The binder covers a continuous patch of the target built from the edge of a β-sheet, the loops beside it and the start of a helix. Phe62, Glu64, Ser100 and Tyr133 line the strands, Lys101, Ser102, Ser120 and Ser135 sit in the loops, and Arg136, Met137 and Tyr138 open the helix. The target is an HTH LytTR-type domain-containing protein from Erysipelotrichaceae, and LytTR domains typically bind DNA. The patch is mostly polar, with positive charge at Lys101 and Arg136, negative charge at Glu64 and a greasy spot at Met137.

Target sequence: MKIHIELIEDENDEEIIIKTKDITKEVKDIQKFIQNRLKGVKRLVLYKDEEELFVPVEQILFFETSTDGVYAHTKNDAYVVKLRLYELEKELPDSFMRVSKSTIINLSKIMSLQKNITSSSLVRFMNSVKEVYVSRMYYKELKLRLHERSYYE

The binder is a nanobody that reaches this patch with all three of its CDR loops. Residues are numbered sequentially along each chain, not by an antibody scheme.

Starting nanobody: DVQLVESGGGLVQPGGSLRLSCAYSGSTSSIETIDWYRQAPGKERELVAGIPIGLYGDADSTNYADSVKGRFTISRDSAKNTVYLQMNSLKPEDTAVYYCNAEVVIARYSEDYWGQGTQVTVSS

A model of the two together, with the target as the first chain:
């Protein structure tokens, strides 16, 4: 299967065409992967100090529930989200993954995954000192998804 | 804080059965999993079985050590805040103190809470 990329002027004309003789399992798997990458919101409305902010989701490292609400964390800041984590989970692109009852992380922003022997595993993010824990229930799936998104021999 | 109370241990003959209970209380909404561990004399504590607490299905997410698979069953009763470990076809090598553990992940922190343990002795 050949990949061809054509630059166009109007992003509203962007399309993906799969040319195939038969609809095989491989073709369906490719279609499903593309649909999951294309779905989900691109910006969230977030709140800080009476201000509405329209933040691209790729700038968000993780979401967390605290005692006074849900927060979206960027590299250096945290903003209020007026959605519950389960609502976010439905609307976010497939680059986001829930890793505990209290946390959804952005897989594209992960620097490292450290397995702890006597506690929950630790995720560190690129270009940030912020860290989050991953429940033992989610560790295997998280590790699998990080390896799928990475090149290694 | 989370409190865990184990019960149901005792002396049993090889091939027998016991059912352990782990009652959890306190700040239970933050519990991710309830796990059973055991520690035999002179050995390190090892995982036996685990089950998620909350919105997750219990049957599809349960985890078992290979040494107990097919003989032990973990289950929960959410109305009673209790997790059970049904131990069947018990062997002398299952003799240990059995501990209940609650994994709590609170935002950017993680804690494990432990019960005091209950003795299981399998002896002819």
């Amino acid at each position: 299967m050949k990949i061809h990329i054509e630059l166009i002027e109007d992003e509203n004309d962007e399309e993906i065409i799969i040319k195939t003789k038969d609809i095989t399992k491989e073709v369906k798997d490719i279609q499903k992967f593309i649909q999951n990458r294309l779905k989900g919101v691109k910006r969230l409305v977030l709140y800080k100090d009476e201000e509405e902010l329209f933040v691209p989701v790729e700038q968000i490292l993780f979401f967390e529930t605290s005692t006074d609400g849900v927060y979206a964390h960027t590299k250096n800041d945290a903003y209020v989200v007026k959605l519950r984590l389960y609502e976010l989970e439905k609307e976010l692109p497939d680059s986001f993954m829930r890793v505990s009852k209290s946390t959804i992380i952005n897989l594209s922003k992960i620097m490292s995954l450290q397995k702890n022997i006597t506690s929950s595993s630790l995720v560190r993010f690129m270009n940030s000192v912020k860290e989050v824990y991953v429940s033992r229930m989610y560790y295997k799936e998280l590790k699998l998804r990080l390896h799928e998104r990475s090149y290694y021999e | 804080d989370v409190q865990l109370v184990e019960s149901g241990g005792g002396l049993v003959q090889p091939g027998g059965s016991l059912r352990l209970s782990c009652a959890y209380s306190g700040s239970t909404s933050s519990i991710e999993t309830i796990d059973w561990y055991r520690q035999a004399p002179g050995k390190e504590r090892e995982l036996v079985a685990g089950i998620p607490i909350g919105l997750y299905g219990d049957a599809d997410s349960t985890n078992y050590a290979d040494s107990v698979k097919g003989r032990f069953t973990i289950s929960r009763d959410s109305a009673k805040n209790t997790v059970y470990l049904q131990m069947n076809s018990l062997k002398p090598e299952d003799t240990a103190v059995y501990y209940c553990n609650a994994e709590v992940v609170i935002a950017r922190y993680s804690e494990d809470y432990w019960g005091q343990g209950t003795q299981v002795t399998v002896s002819s």

All structures and binding effects described here were computed, and experiments would be needed to confirm them. In each mutant, mutations were made to the working design, meaning the best-ranked design up to that point.

## Mutant 1: T33G and I106T

In the starting nanobody, Thr33 in CDR1 lay at the margin of the target's Ser135, Arg136 and Met137. Ile106 in CDR3 made only slight contact with the target's Ser102. Together, T33G and I106T were predicted to strengthen binding to the target, and both were carried into the working design.

Gly33 kept a marginal contact with Met137, while Thr106 lay lightly against Ser102, Thr103 and Tyr133. Nearby, the binder's Ala107 gained packing against Val132 but lost a backbone H-bond to Ser102, and Tyr56 no longer packed on Met137. These mixed changes did not clearly explain the gain, nor did they show which mutation mattered.

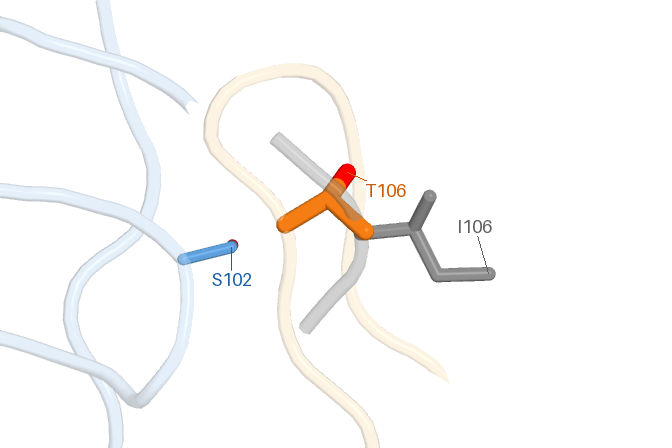
Close-up of I106T, with the old side chain in gray, the new one in orange and the target's Ser102 in blue. In every panel, a dashed line is a polar contact in that particular model; the description keeps to bonds found in a majority of the models.

## Mutant 2: N101D and T106F

Both positions are in CDR3. Asn101 H-bonded to the target's Arg136, and Thr106 had its light contacts with Ser102, Thr103 and Tyr133. Introducing N101D and T106F was predicted to leave binding to the target about as it was, so the working design kept Asn101 and Thr106.

Asp101 formed a salt bridge with Arg136 in place of the H-bond, and Phe106 touched the same residues as before plus Thr65, all lightly. The new charge pair may have added little because the binder's Asp35, Glu103 and Asp112 already offered Arg136 negative charge.

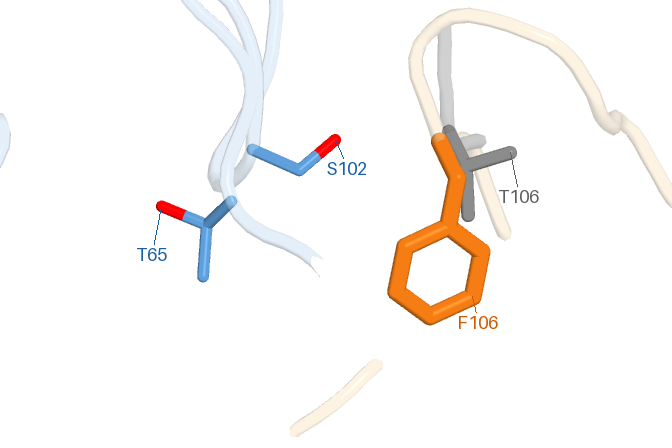
Close-up of T106F beside the target's Thr65 and Ser102.

## Mutant 3: A107P and S110R

Ala107 in CDR3 packed on the target's Glu64 and Val132, and its backbone H-bonded to Thr103 and to the backbone of Tyr133. Ser110, also in CDR3, H-bonded to Ser120 and packed on Tyr133. The binder was changed by A107P and S110R, and what followed for binding was a predicted impairment. Neither mutation was kept.

Pro107 packed more widely, reaching Phe62 and Thr103 as well, but its backbone H-bond to Thr103 was gone. Arg110 H-bonded to Thr118 and Ser120, yet its positive charge sat close to that of Arg136. Repulsion between these like charges may have outweighed the added contacts, though the proline could also have been responsible.

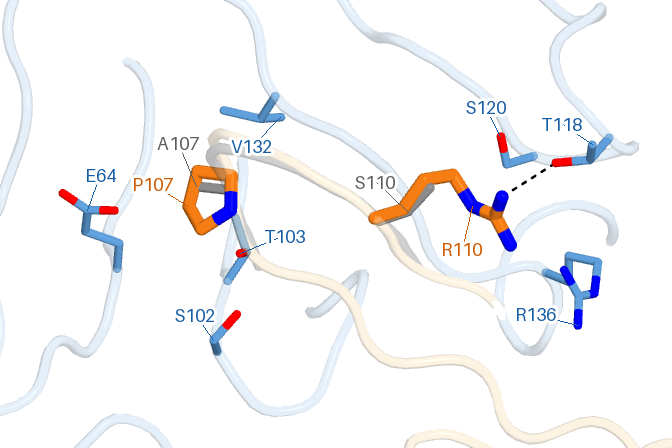
Close-up of A107P and S110R, with the target's Glu64, Ser102, Thr103, Thr118, Ser120, Val132 and Arg136.

## Mutant 4: I51Y and Y56N

These CDR2 positions contributed little in the working design. Ile51 grazed the target's Met137, and Tyr56 had no lasting contact with the target. The pair I51Y and Y56N was predicted to leave binding to the target essentially unchanged, and the working design stayed as it was.

Tyr51 still only grazed Met137, and Asn56 remained without a stable partner. The backbone H-bond from the binder's Ile53 to Lys101 was lost. The flat result probably reflected how little either side chain contributed before or after the change.

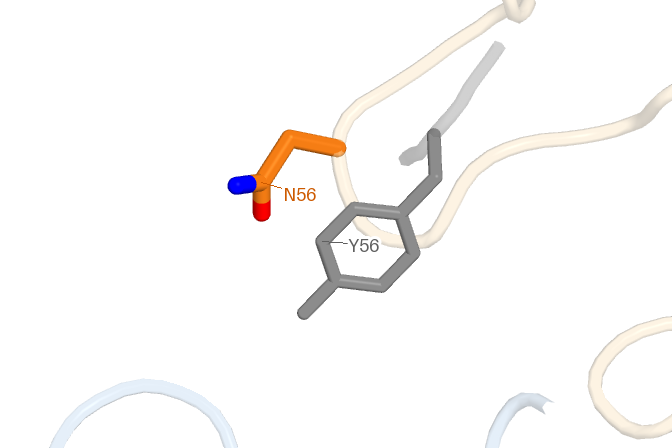
Close-up of Y56N, with the earlier binder laid onto the new pose; no target residue is close enough to be drawn.

## Mutant 5: S29Q and R108Y

Ser29 in CDR1 held the target's Lys101 through a backbone H-bond. Arg108 in CDR3 formed a salt bridge with Glu64. Introducing S29Q and R108Y was predicted to leave binding to the target roughly intact, and neither mutation was adopted.

Gln29 kept the backbone H-bond to Lys101. Tyr108 gave up the salt bridge but H-bonded to Glu64 and His73 and packed on Glu64. The new polar contacts of tyrosine probably made up for the lost charge pair.

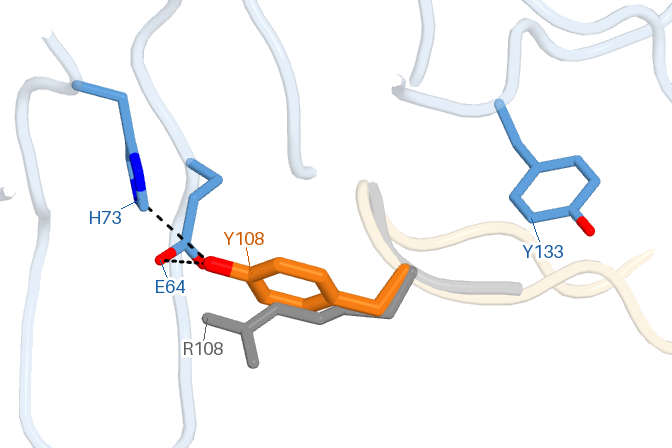
Close-up of R108Y near the target's Glu64, His73 and Tyr133.

## Mutant 6: I34Y and S110N

Ile34 in CDR1 made slight contact with the target's Met137. Ser110 in CDR3 still H-bonded to Ser120 and packed on Tyr133. The binder was changed by I34Y and S110N, with a predicted impairment of binding, and the working design was retained.

Tyr34 had no more than the same slight contact with Met137. Asn110 packed on Ser120 and Tyr133 but no longer H-bonded to Ser120. That lost H-bond may have contributed, although the bulkier Tyr34 could not be ruled out.

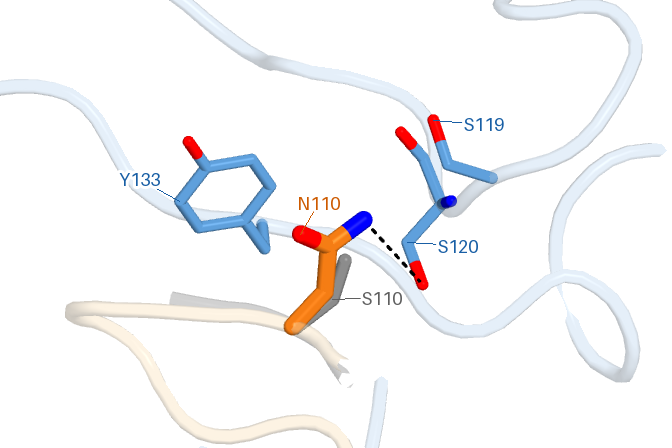
Close-up of S110N with the target's Ser119, Ser120 and Tyr133.

## Mutant 7: E32Y and Y56I

Glu32 in CDR1 packed on the target's Ser100, Lys101 and Ser135, and its side chain H-bonded to the backbone of Lys101. Tyr56 in CDR2 still had no lasting target contact. E32Y and Y56I together were predicted to weaken binding to the target greatly, and both were dropped.

The modelled complex was too uncertain to assign new contacts to Tyr32 or Ile56. Loss of the negative charge beside Lys101 was a plausible cause. Tyr56 had also contributed little, but the two mutations were not separated.

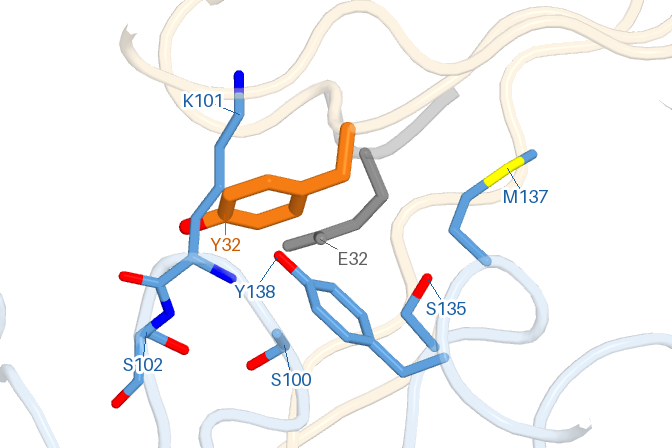
Close-up of E32Y laid onto the earlier design's pose, with the target's Ser100, Lys101, Ser102, Ser135, Met137 and Tyr138.

## Mutant 8: I31R and I53T

Ile31 in CDR1 and Ile53 in CDR2 each H-bonded to the target's Lys101 through the backbone. Introducing I31R and I53T was predicted to lower binding to the target severely, and the working design was left alone.

The binder shifted on the target. Arg31 had no lasting contact, and Thr53 merely grazed Lys101. Ser29 lost its backbone H-bond to Lys101, while Glu32 lost both its packing on Ser100 and its H-bond to the backbone of Lys101. New packing of the binder's Asn63 on Met137 and Ala107 on Phe62 did not compensate in the prediction. Bringing a positive arginine near Lys101 probably disfavored the original placement, but any share due to I53T is unknown.

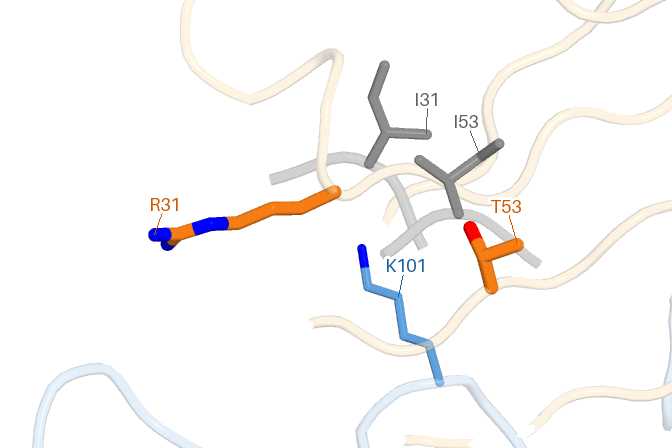
Close-up of I31R and I53T, with the earlier binder laid onto the new pose and the target's Lys101 drawn.

## Mutant 9: P52V and E103Y

Pro52 in CDR2 packed on the target's Met137. Glu103 in CDR3 was a hub: its side chain H-bonded to Ser120, Ser135 and the backbone of Arg136, formed a salt bridge with Arg136, and packed on Ser135 and Arg136. The binder was changed by P52V and E103Y, and the expected consequence for binding was impairment. The working design kept Pro52 and Glu103.

Val52 still packed on Met137, whereas Tyr103 was left with only packing on Arg136. Elsewhere, the binder's Glu32 gained an H-bond to Ser135 and its Tyr56 packed on the target's Tyr86, but Ile53 lost its backbone H-bond to Lys101 and Asn101 its H-bond to Arg136. The likeliest reason was the loss of Glu103's negative charge opposite Arg136.

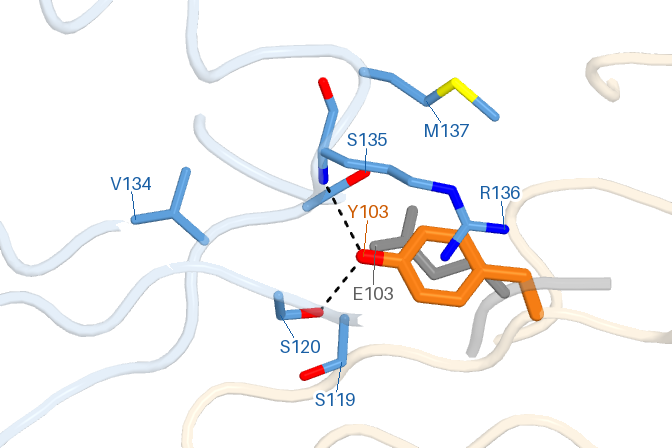
Close-up of E103Y, with the target's Ser119, Ser120, Val134, Ser135, Arg136 and Met137.

## Mutant 10: I34V and Y109S

Ile34 in CDR1 grazed the target's Met137, and Tyr109 in CDR3 grazed Tyr133. I34V and Y109S together were predicted to strengthen binding to the target, and both entered the working design.

Val34 and Ser109 kept the same slight contacts as the residues they replaced. The new contacts arose in CDR2: Asp58 formed a salt bridge with the target's Arg145, Ala59 packed on Tyr138, and the backbones of Asp60 and Met137 H-bonded. These may have helped, but how the smaller side chains led to them was not evident.

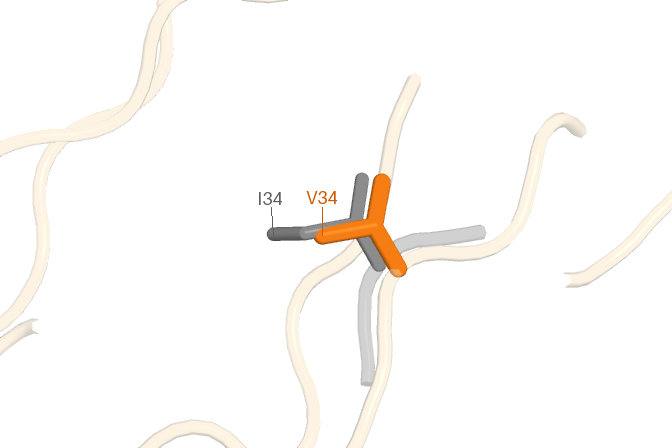
Close-up of I34V; no target residue is close enough to be drawn.

## Mutant 11: G33P and E103T

Gly33 in CDR1 lay at the edge of the target's Met137. Glu103 in CDR3 still had its H-bonds to Ser120, Ser135 and the backbone of Arg136, along with its salt bridge to Arg136. Introducing G33P and E103T was predicted to lower binding to the target by a large margin, and neither was carried forward.

No dependable contacts could be assigned to Pro33 or Thr103. Threonine cannot supply the negative charge that glutamate offered Arg136, which probably mattered, but the effect of the proline was not isolated.

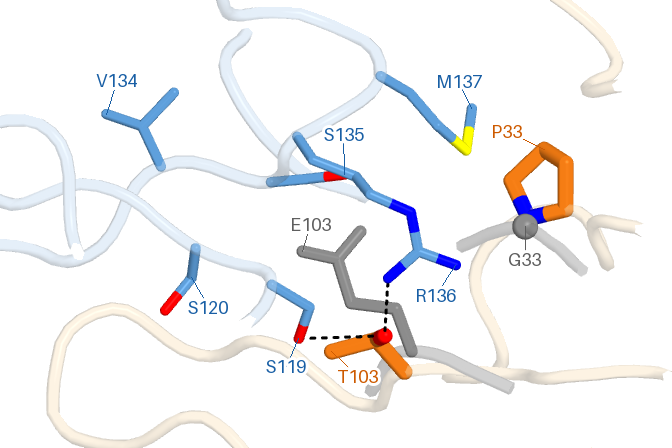
Close-up of E103T and G33P, with the target's Ser119, Ser120, Val134, Ser135, Arg136 and Met137.

## Mutant 12: D35E and A59H

Asp35 in CDR1 formed a salt bridge with the target's Arg136. Ala59 in CDR2 packed on Tyr138. The binder was changed by D35E and A59H, and what followed for binding was a predicted enhancement. Both mutations joined the working design.

Glu35 kept the salt bridge and also packed on Arg136 and Met137. His59 had no lasting target contact, and the CDR2 contacts of Asp58 with Arg145 and of Asp60 with Met137 disappeared. The longer glutamate, with its charge unchanged, may account for the gain, though A59H was not tested apart from it.

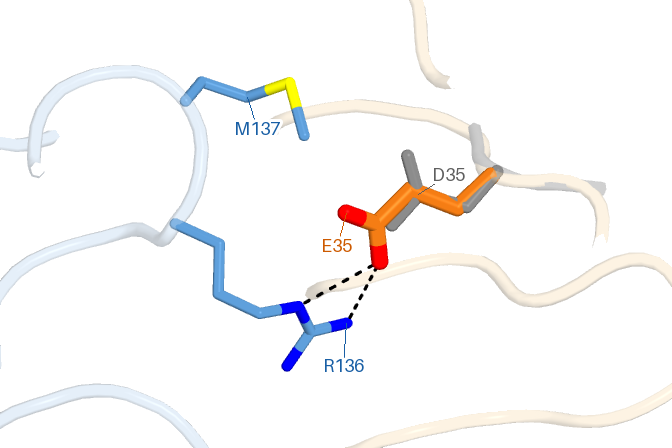
Close-up of D35E with the target's Arg136 and Met137.

## Mutant 13: E32K and N101H

Glu32 in CDR1 packed on the target's Ser100, Lys101 and Ser135 and H-bonded through its side chain to the backbone of Lys101. Asn101 in CDR3 H-bonded to Arg136. E32K and N101H were together predicted to weaken binding to the target drastically, so Glu32 and Asn101 stayed in place.

The model did not settle on a reliable arrangement for Lys32 or His101. Placing a positive lysine where glutamate had faced Lys101 would be expected to cause repulsion, a likely though unisolated cause.

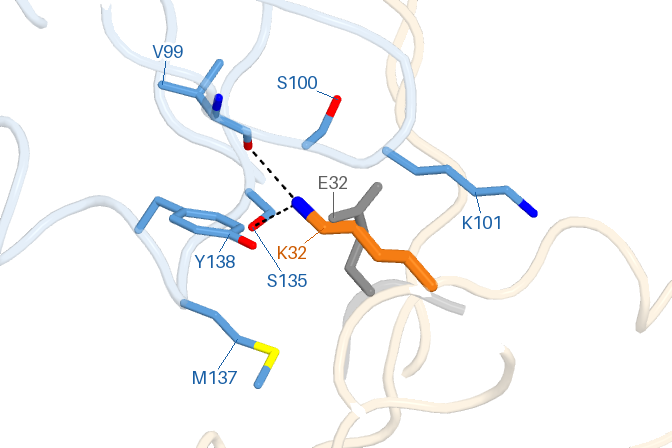
Close-up of E32K, with the target's Val99, Ser100, Lys101, Ser135, Met137 and Tyr138.

## Mutant 14: S109W and S110L

Ser109 in CDR3 grazed the target's Tyr133. Its neighbor Ser110 packed on Tyr133 and H-bonded to Ser120, including the backbone of that residue. Introducing S109W and S110L was predicted to lower binding to the target strongly, and both were rejected.

Trp109 packed on Tyr133, and Leu110 packed on Ser120, Tyr133 and Val134. However, the H-bonds from position 110 were gone, and the binder's Glu103 lost its own H-bond to Ser120. Greasy contact probably could not replace H-bonding at this polar spot, although the bulk of Trp109 may also have interfered.

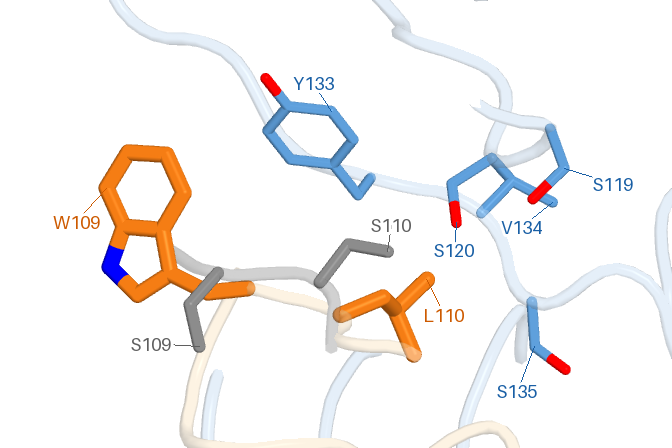
Close-up of S110L and S109W, with the target's Ser119, Ser120, Tyr133, Val134 and Ser135.

## Mutant 15: G33E and I51T

Gly33 in CDR1 and Ile51 in CDR2 both made slight contact with the target's Met137. The binder was changed by G33E and I51T, and binding was predicted to be impaired. The working design kept both original residues.

Glu33 lay lightly against Arg136 and Met137 without forming a salt bridge, and Thr51 had no lasting contact. The binder's Glu35 lost its packing on Met137, and Glu103 lost its H-bond to Ser135. The larger, charged side chain at position 33 may have disturbed these neighbors, but I51T could have contributed.

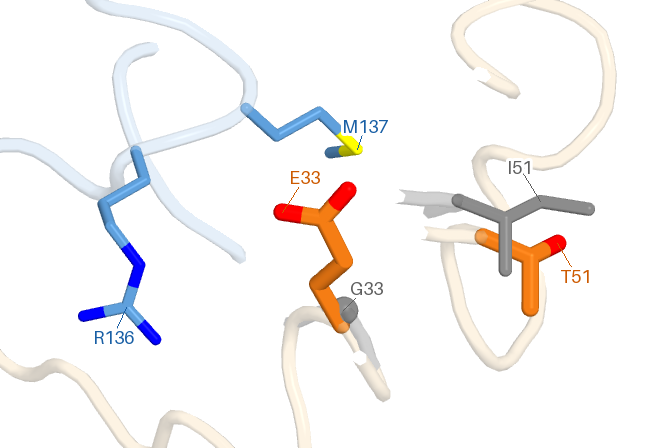
Close-up of G33E and I51T with the target's Arg136 and Met137.

## Mutant 16: A107P and S109A

Ala107 in CDR3 packed on the target's Glu64 and Val132, with backbone H-bonds to Thr103 and to the backbone of Tyr133. Ser109 only grazed Tyr133. A107P and S109A together were predicted to weaken binding to the target, and neither was retained.

Pro107 kept the packing and the backbone pairing with Tyr133 but lost the H-bond to Thr103. Ala109 still grazed Tyr133, while Ser110 lost its H-bond to the backbone of Ser120. The missing backbone H-bond at position 107 was a plausible cause, as it had also been lost when A107P was paired with S110R.

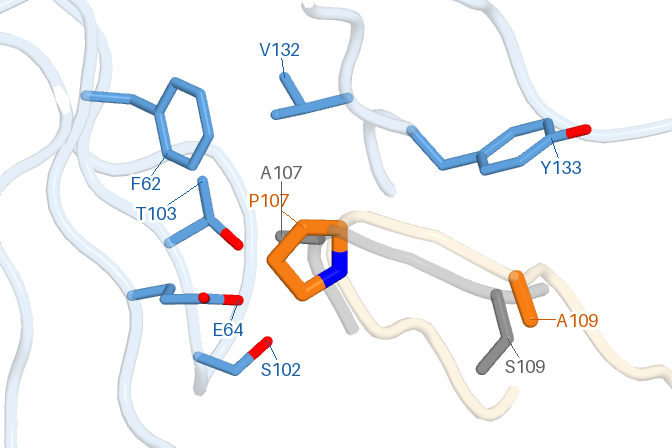
Close-up of A107P and S109A, with the target's Phe62, Glu64, Ser102, Thr103, Val132 and Tyr133.

## Overall best design

The best-ranked design was the one reached with D35E and A59H. It carried T33G, I34V, D35E, A59H, I106T and Y109S, and its predicted binding was far better than that of the starting nanobody.

Final nanobody: DVQLVESGGGLVQPGGSLRLSCAYSGSTSSIEGVEWYRQAPGKERELVAGIPIGLYGDHDSTNYADSVKGRFTISRDSAKNTVYLQMNSLKPEDTAVYYCNAEVVTARSSEDYWGQGTQVTVSS

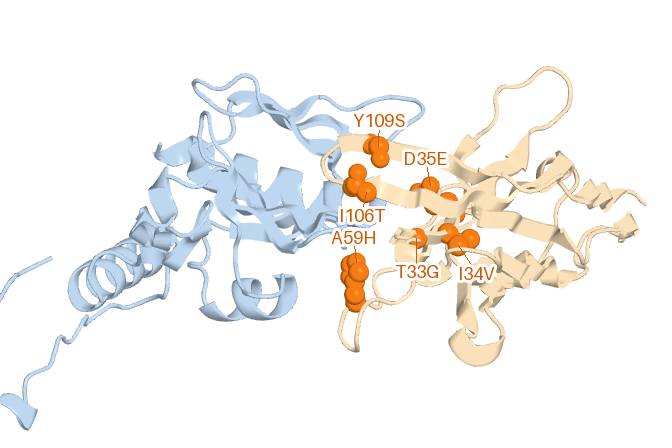
The whole final complex, with the target in pale blue, the binder in pale orange and the side chains that differ from the start shown as orange spheres.

## What this target wants from a binder

The predictions favored negative charge facing Arg136. Glu103 appeared central, since both designs that replaced it ranked lower, and position 35 favored an acid, with glutamate in the best design. Position 101 accepted either asparagine or aspartate. Near Lys101, the predictions favored glutamate at position 32 and argued against added positive charge, while the backbones of Ser29, Ile31 and Ile53 supplied further H-bonds.

At position 110, a small serine able to H-bond with Ser120 was favored over arginine, asparagine or leucine. Alanine was favored over proline at 107, and glycine over proline or glutamate at 33. Position 108 tolerated arginine or tyrosine, both of which engaged Glu64. Most of these lessons come from paired mutations, so the role of any single residue remains an inference.